Changes to a nanobody against a cysteine rich repeat-containing protein

The target was a cysteine rich repeat-containing protein from Gammaproteobacteria: MQLAKTATKILCTSLLSFGLIACSGHDPVPESKCGEVVKHAQKVLGAMAPSAGELMSQCKAADDSARGCVMAATKKGALAQCL

The starting nanobody, numbered sequentially like the target, was: QVQLQESGGGLVQAGGSLRLSCAASGNGIIINLMGWYRQAPGKERELVASIFRSGITYYADSVKGRFTISRDNAKNTVYLQMNSLKPEDTAVYYCAAVVSYITPGGGIIYTDYDYWGQGTQVTVSS

The predicted pose of the binder on its target:
């Protein structure tokens, strides 16, 4: 999976001129991808990571933007800020 | 540099309660994630409870309903209220945090560093 290539597909529209949705350079990620999101969060958070079950519950409850924030993060601090 | 100071451990009879505190100190820091981890002799360290800056919490199954994690963002402090303690809860409890820094320009530097306290002993006698 070439996530870096898919991250460039997000187009900011004029609707974002309200400043309500920041263009952070990440794709929204649907709930169906929560298996991948949880694996990524565990990898990045390392020893600090909650269990897969707890992360899955939070992933399913999150919106697409929050899941995208997590998938784009490569540092513990950045990922934790998404949540 | 970031320092974590734990307090509140000790010896307690089964069924009793303890409250752990962990204060984080450092210049220009944001605490993104704080948590409590424990290690009993001969066992691997395990997550007990954690709390994100947003207030979202996570608990190990073994402590759900008995332990409550909370934080005071203004004091950079996390608390673990431990009720209905069991001998199986005996361990060294470590506070840990993921920290970001605020730059002079008002930006944020996200790190990969997790900081750990020295640990506090909790002993639950039967």
């Amino acid at each position: 999976m070439q996530l870096a290539k898919t991250a460039t597909k997000i187009l900011c529209t004029s609707l974002l001129s309200f400043g309500l949705i920041a263009c952070s350079g990440h794709d929204p990620v649907p709930e169906s991808k929560c298996g991948e999101v949880v694996k990524h969060a565990q990898k990045v958070l390392g020893a600090m990571a909650p269990s897969a079950g707890e992360l899955m519950s939070q992933c399913k409850a999150a919106d697409d933007s929050a899941r995208g924030c997590v998938m784009a993060a490569t540092k513990k601090g950045a990922l934790a800020q998404c949540l | 540099q970031v320092q974590l100071q734990e307090s509140g451990g000790g010896l307690v009879q089964a069924g009793g309660s303890l409250r752990l505190s962990c204060a984080a100190s450092g210049n220009g820091i944001i605490i993104n994630l704080m948590g409590w981890y424990r290690q009993a002799p001969g066992k691997e360290r395990e997550l007990v409870a954690s709390i994100f800056r947003s207030g979202i919490t996570y608990y190990a199954d073994s402590v759900k309903g008995r332990f409550t994690i909370s934080r005071d963002n203004a004091k950079n402090t996390v608390y673990l209220q431990m009720n209905s303690l069991k001998p199986e809860d005996t361990a060294v409890y470590y506070c840990a945090a993921v920290v970001s820094y605020i730059t002079p320009g008002g930006g944020i530097i996200y790190t990969d560093y997790d900081y750990w306290g020295q640990g506090t002993q909790v002993t639950v006698s039967s």

All structures and binding effects described here were computed, and none was measured.

The first variant changed T to A at position 111, in CDR3, and modelled binding held steady. Both residues hydrogen bonded to target G77 backbone to backbone, an interaction that needs no particular side chain. The starting design remained the incumbent.

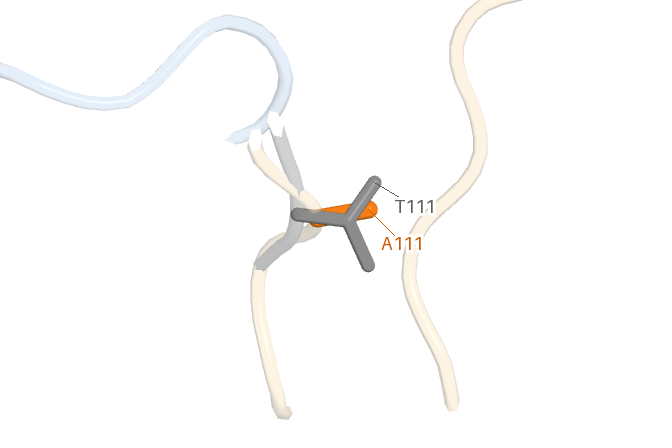
T to A at position 111, with the old side chain gray, the new one orange and no target residue near enough to appear in blue. Only one of the repeated predictions is pictured each time, with dashes for its possible hydrogen bonds; the text follows the consensus of the predictions, so the two can differ.

When A was changed to F at position 97, also in CDR3, predicted binding stayed about the same. The ring, like the methyl group before it, only grazed target M48, and the change was not kept.

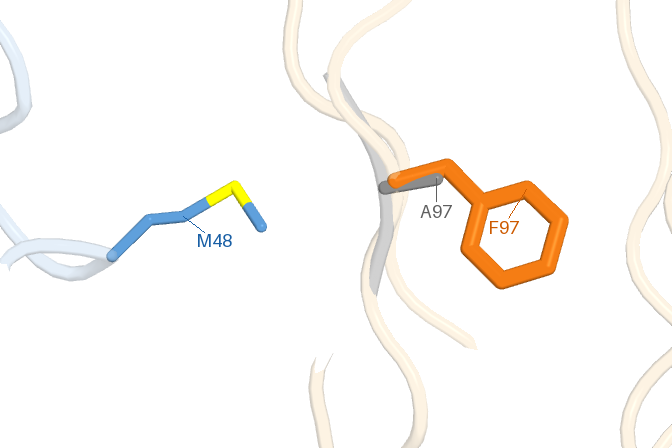
A to F at position 97, with target M48.

Changing A to L at position 96, in CDR3, counted as a predicted loss. Leucine still lay against target M48, but the binder's Y37, L47 and Y58 lost packing with target M48, P50 and L55, respectively, and Y37 gained contacts with target A47. The extra bulk probably displaced the surrounding interface.

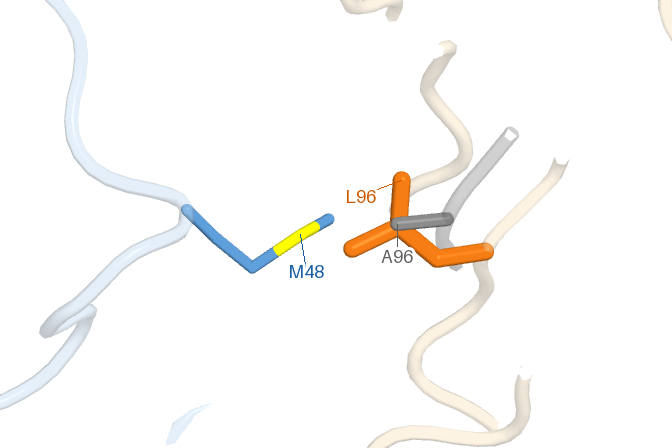
A to L at position 96, with target M48.

For I to R at position 56, in CDR2, the computed result was better than the incumbent. Arginine kept the packing against target Q58, and its long, polar side chain may have suited that glutamine better. Binder Y58 gained a hydrogen bond to the same glutamine while losing target L55, and binder F52 reached target P50. This variant became the incumbent.

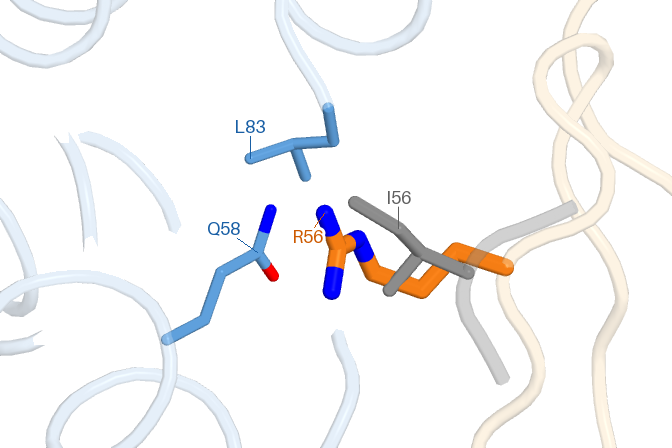
I to R at position 56, with target Q58 and L83.

A change of Y to F at position 58, in CDR2, left modelled binding level. The ring still covered target P50, E54 and Q58 and added L55. Removing the hydroxyl cost the hydrogen bond to Q58, but binder R56 formed one instead, perhaps compensating. The incumbent stood.

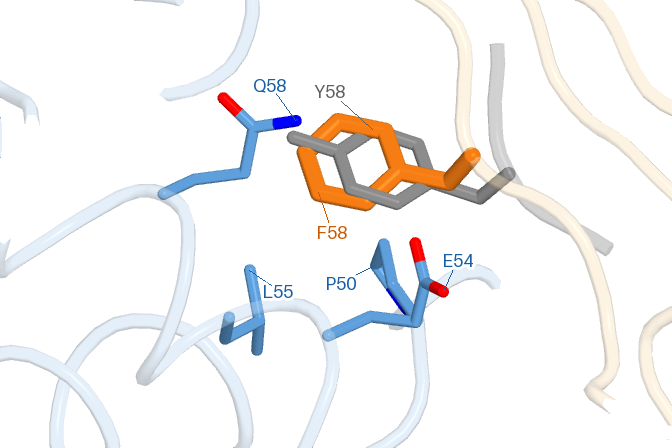
Y to F at position 58, with target P50, E54, L55 and Q58.

When Y to K at position 59, A to K at 96, T to V at 111 and D to Y at 114 were applied together, predicted binding weakened sharply. The variant could not be placed reliably on the target. It put a charge where binder A96 had met hydrophobic target M48 and removed the acid that had paired with target K76, but neither change could be singled out.

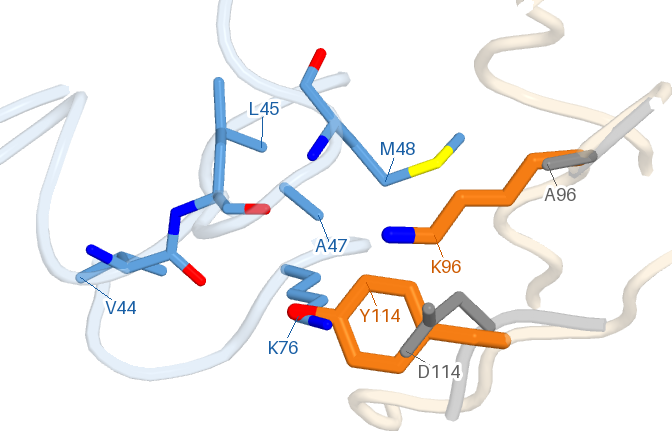
D to Y at position 114 and A to K at 96, overlaid on the earlier pose, with target V44, L45, A47, M48 and K76.

The combination of L to V at position 33 (CDR1) with F to W at 52, R to Y at 53 and S to A at 54 (CDR2) was a predicted setback. Valine retained target M48 and tryptophan added target L45. However, alanine could not replace the serine's hydrogen bond to the backbone of target L83, position 53 lost its faint contact with target Q81, and binder N32 lost its hydrogen bond to Q81. These polar losses may have outweighed the added packing.

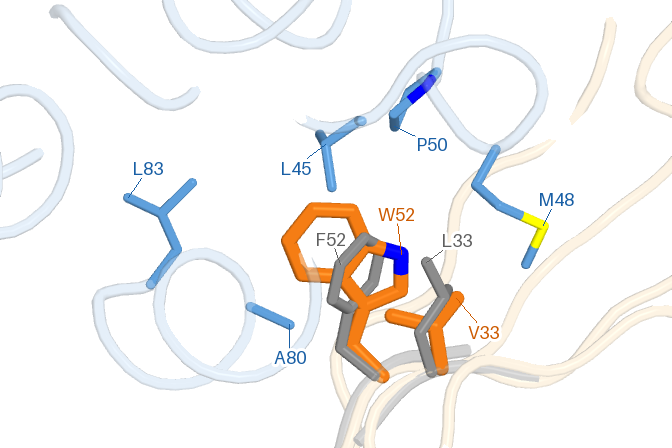
F to W at position 52 and L to V at 33, with target L45, M48, P50, A80 and L83.

With A to E at position 96, the computed outcome was far worse than the incumbent. Glutamate still touched target M48, but binder D114 no longer did. The hydrogen bond from binder Y58 to target Q58 and the salt bridge from binder K64 to target E54 also disappeared. Taken with the leucine result, this suggested a cramped site, made less favorable still by a charge.

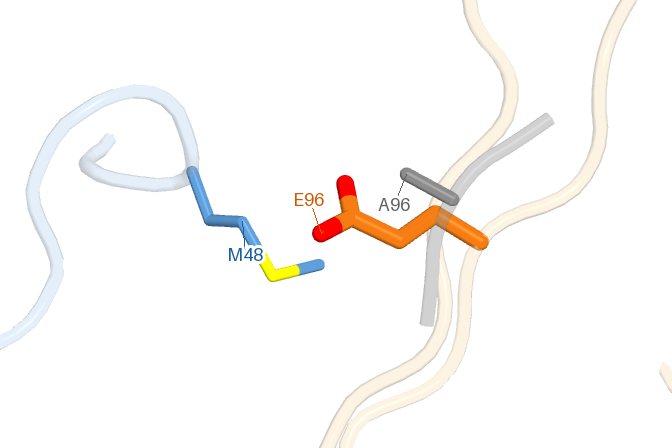
A to E at position 96, with target M48.

The next variant changed V to I at position 98, in CDR3, and modelled binding rose. Both residues packed against target M48 and K76, so no new partner explained the gain, although the extra carbon may have filled the space more closely. Isoleucine was carried forward.

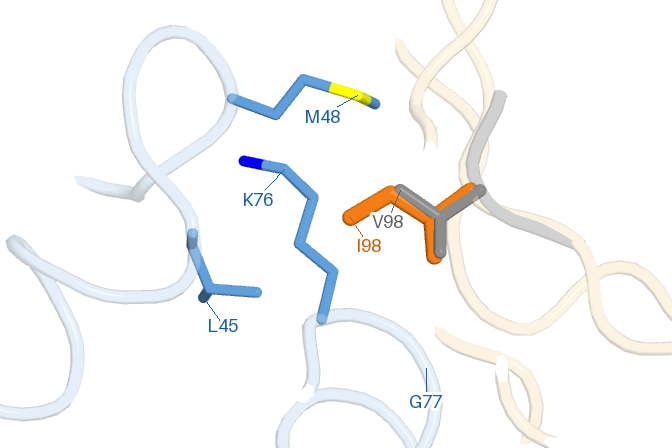
V to I at position 98, with target L45, M48, K76 and G77.

When L to M at position 33, Y to L at 59, Y to D at 110 and T to S at 111 were combined, binding was expected to remain much the same. Methionine held target M48, and position 59 stayed marginal. In CDR3, aspartate took up a hydrogen bond to target Q81 as binder N32 lost one, while serine kept the backbone bond to target G77 but not that to K76. Gains and losses may have cancelled, and the incumbent was retained.

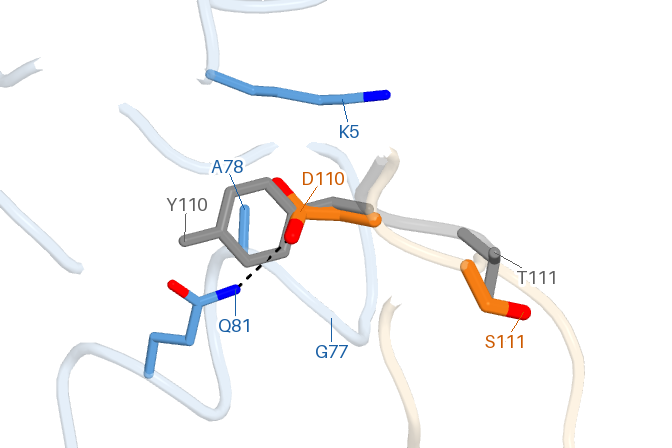
Y to D at position 110 and T to S at 111, with target K5, G77, A78 and Q81.

Changing L to F at position 33, S to L at 54, Y to I at 59 and A to N at 97 amounted to a large predicted loss. No trustworthy complex emerged. Crowding at target M48 or removal of the serine hydroxyl that bonded to target L83 could have contributed, but the cause was unresolved.

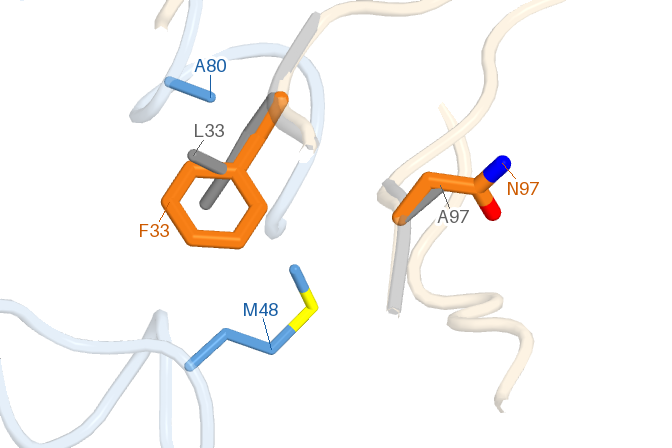
L to F at position 33 and A to N at 97, overlaid on the earlier pose, with target M48 and A80.

For Y to V at position 58, the prediction was an improvement, and this variant became the incumbent. Valine kept target P50 and E54 but gave up the hydrogen bond to Q58. Binder R53 now bonded to target Q81 and binder R56 to the backbone of target L83, while binder D61 no longer sat near the like charge of target E54. The smaller side chain may have let CDR2 settle more favorably.

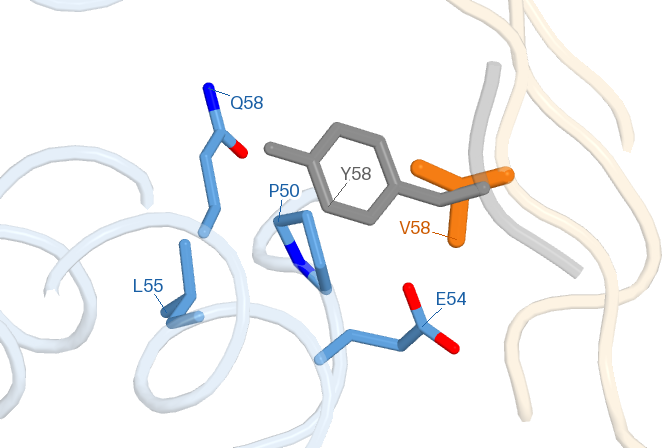
Y to V at position 58, with target P50, E54, L55 and Q58.

With L changed to H at position 33, modelled binding dropped steeply. Histidine still packed against target M48, so the contacts offered no explanation. A rigid, polar ring was presumably a poorer match for methionine than leucine had been.

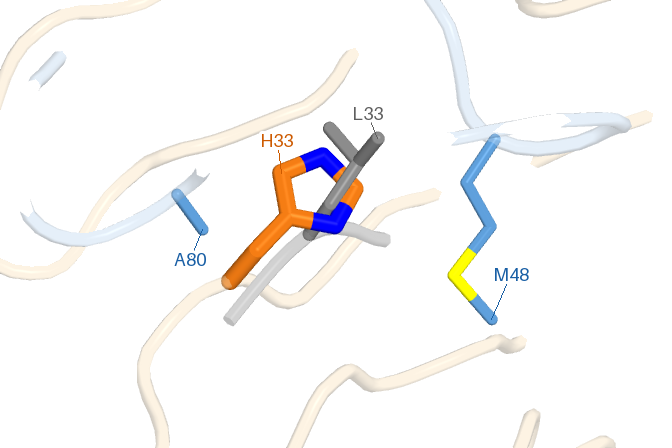
L to H at position 33, with target M48 and A80.

When N to V at position 32, F to Y at 52, G to Y at 107 and Y to I at 110 were applied, predicted binding strengthened. In CDR1, valine traded a hydrogen bond to target Q81 for packing on A80 and Q81. Isoleucine lay along target K75, G77 and A78, binder Y52 kept target L83 but not A80, and position 107 remained without a stable contact. Compact nonpolar residues may have suited this alanine- and glycine-containing helix, though no change was isolated. All four entered the incumbent.

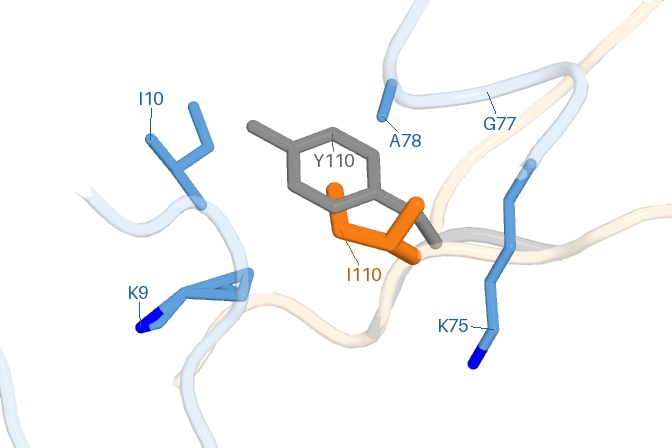
Y to I at position 110, with the old binder overlaid on the new pose and target K9, I10, K75, G77 and A78.

The set of Y to F at position 52, V to F at 58, Y to G at 107 and I to Y at 110 was a heavy predicted loss. Three were reversions. The phenylalanines touched more of the target, including P50, and binder K64 regained its salt bridge to target E54, but binder D61 again approached that acid. Position 110 exchanged target K75 for Q81. Broader contact evidently did not ensure a better fit.

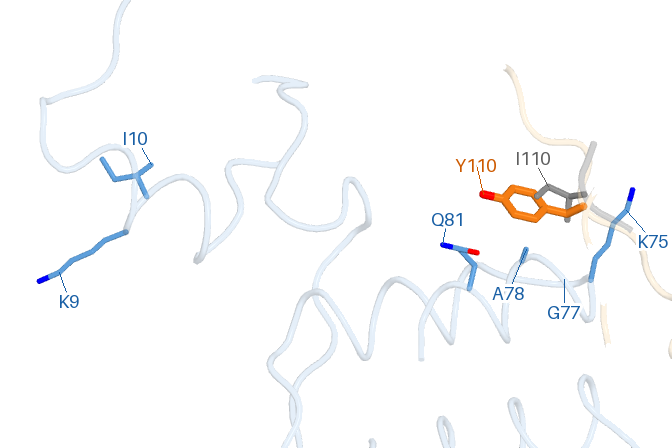
I to Y at position 110, with target K9, I10, K75, G77, A78 and Q81.

For V to Y at position 32, the computed result was much worse than the incumbent. Tyrosine reached target G77 and hydrogen bonded to Q81 but left A80, while binder D114 regained a salt bridge to target K76. Despite these polar gains, the ring may have been too large to sit closely against the helix.

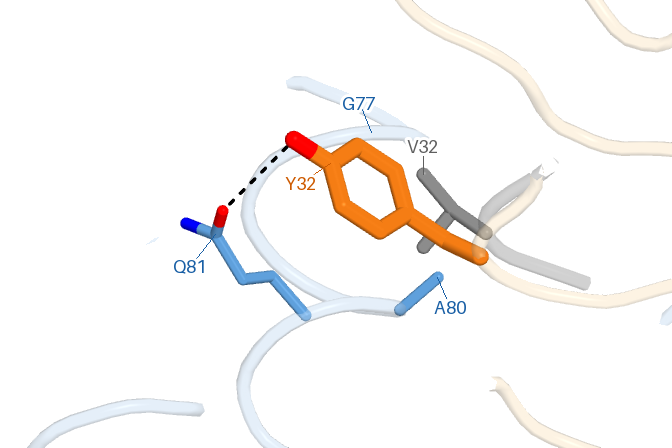
V to Y at position 32, with target G77, A80 and Q81.

L to M at position 33 was then tested alone, and modelled binding fell markedly. Methionine touched target M48 and A80 just as leucine had, leaving the loss unexplained by contacts. Its earlier tolerance had apparently depended on the accompanying changes or on that incumbent's different interface.

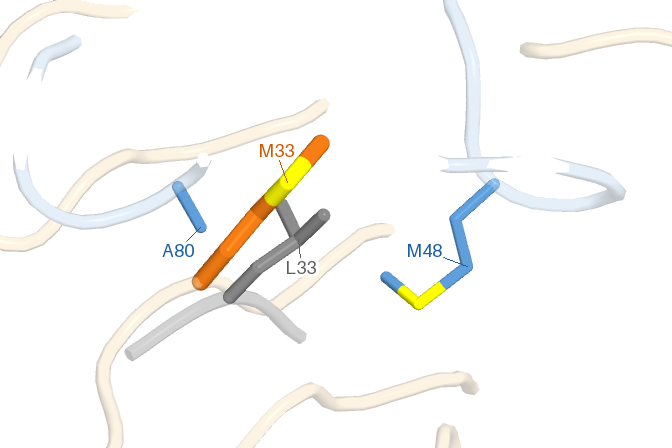
L to M at position 33, with target M48 and A80.

When T was changed to K at position 57, in CDR2, predicted binding was essentially unaltered. Neither residue engaged the target consistently, and the incumbent was kept.

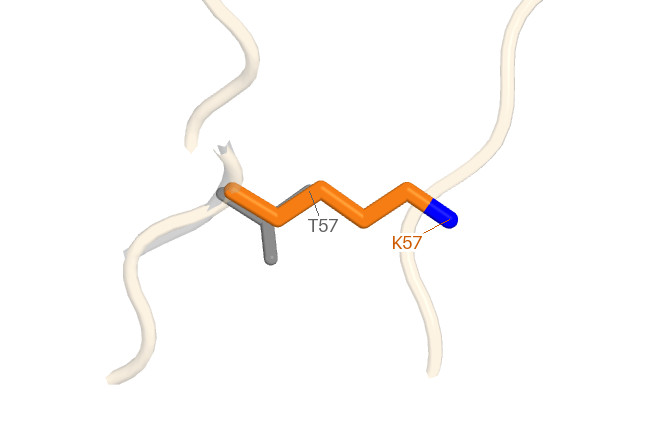
T to K at position 57, with no target residue near enough to be drawn.

The best design overall carried V32, Y52, R56, V58, I98, Y107 and I110. It had a confidently modelled interface and was predicted to bind far better than the start.

Its sequence was: QVQLQESGGGLVQAGGSLRLSCAASGNGIIIVLMGWYRQAPGKERELVASIYRSGRTVYADSVKGRFTISRDNAKNTVYLQMNSLKPEDTAVYYCAAIVSYITPGGYIIITDYDYWGQGTQVTVSS

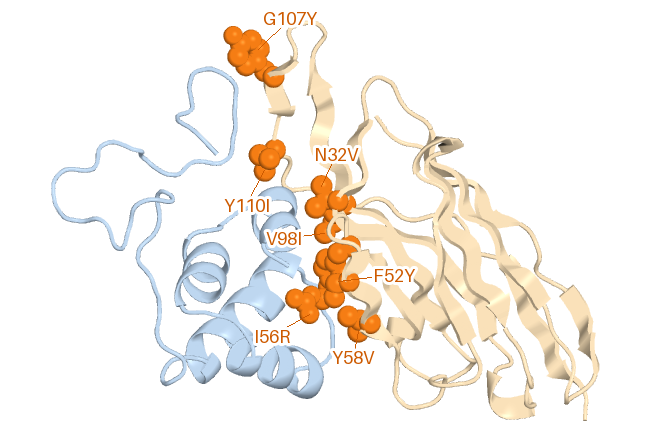
The final complex, with the target pale blue, the binder pale orange and side chains differing from the start as orange spheres.

The predictions favored a close, largely nonpolar fit around target M48, built from binder L33, a small A96 and I98, and supported by Y37, D114 and W116. Along target K75 to Q81, they favored compact aliphatic residues at binder positions 32 and 110, although both arrived within a group of changes. Backbone hydrogen bonds also held this stretch, with binder position 111 bonding to target G77 even as alanine, and binder D112 to target K76. Near target E54, Q58 and L83, the preferred binder had valine rather than a ring at 58 and arginine at 56, and it retained the hydrogen-bonding S54, with Y52 packed on L83.

The predictions disfavored bulk or charge at binder position 96, histidine or methionine at 33 in the later designs, and tyrosine at 32. Changes at the peripheral positions 57 and 97 offered little. Overall, side chains of suitable size and polarity appeared to matter more than additional contacts.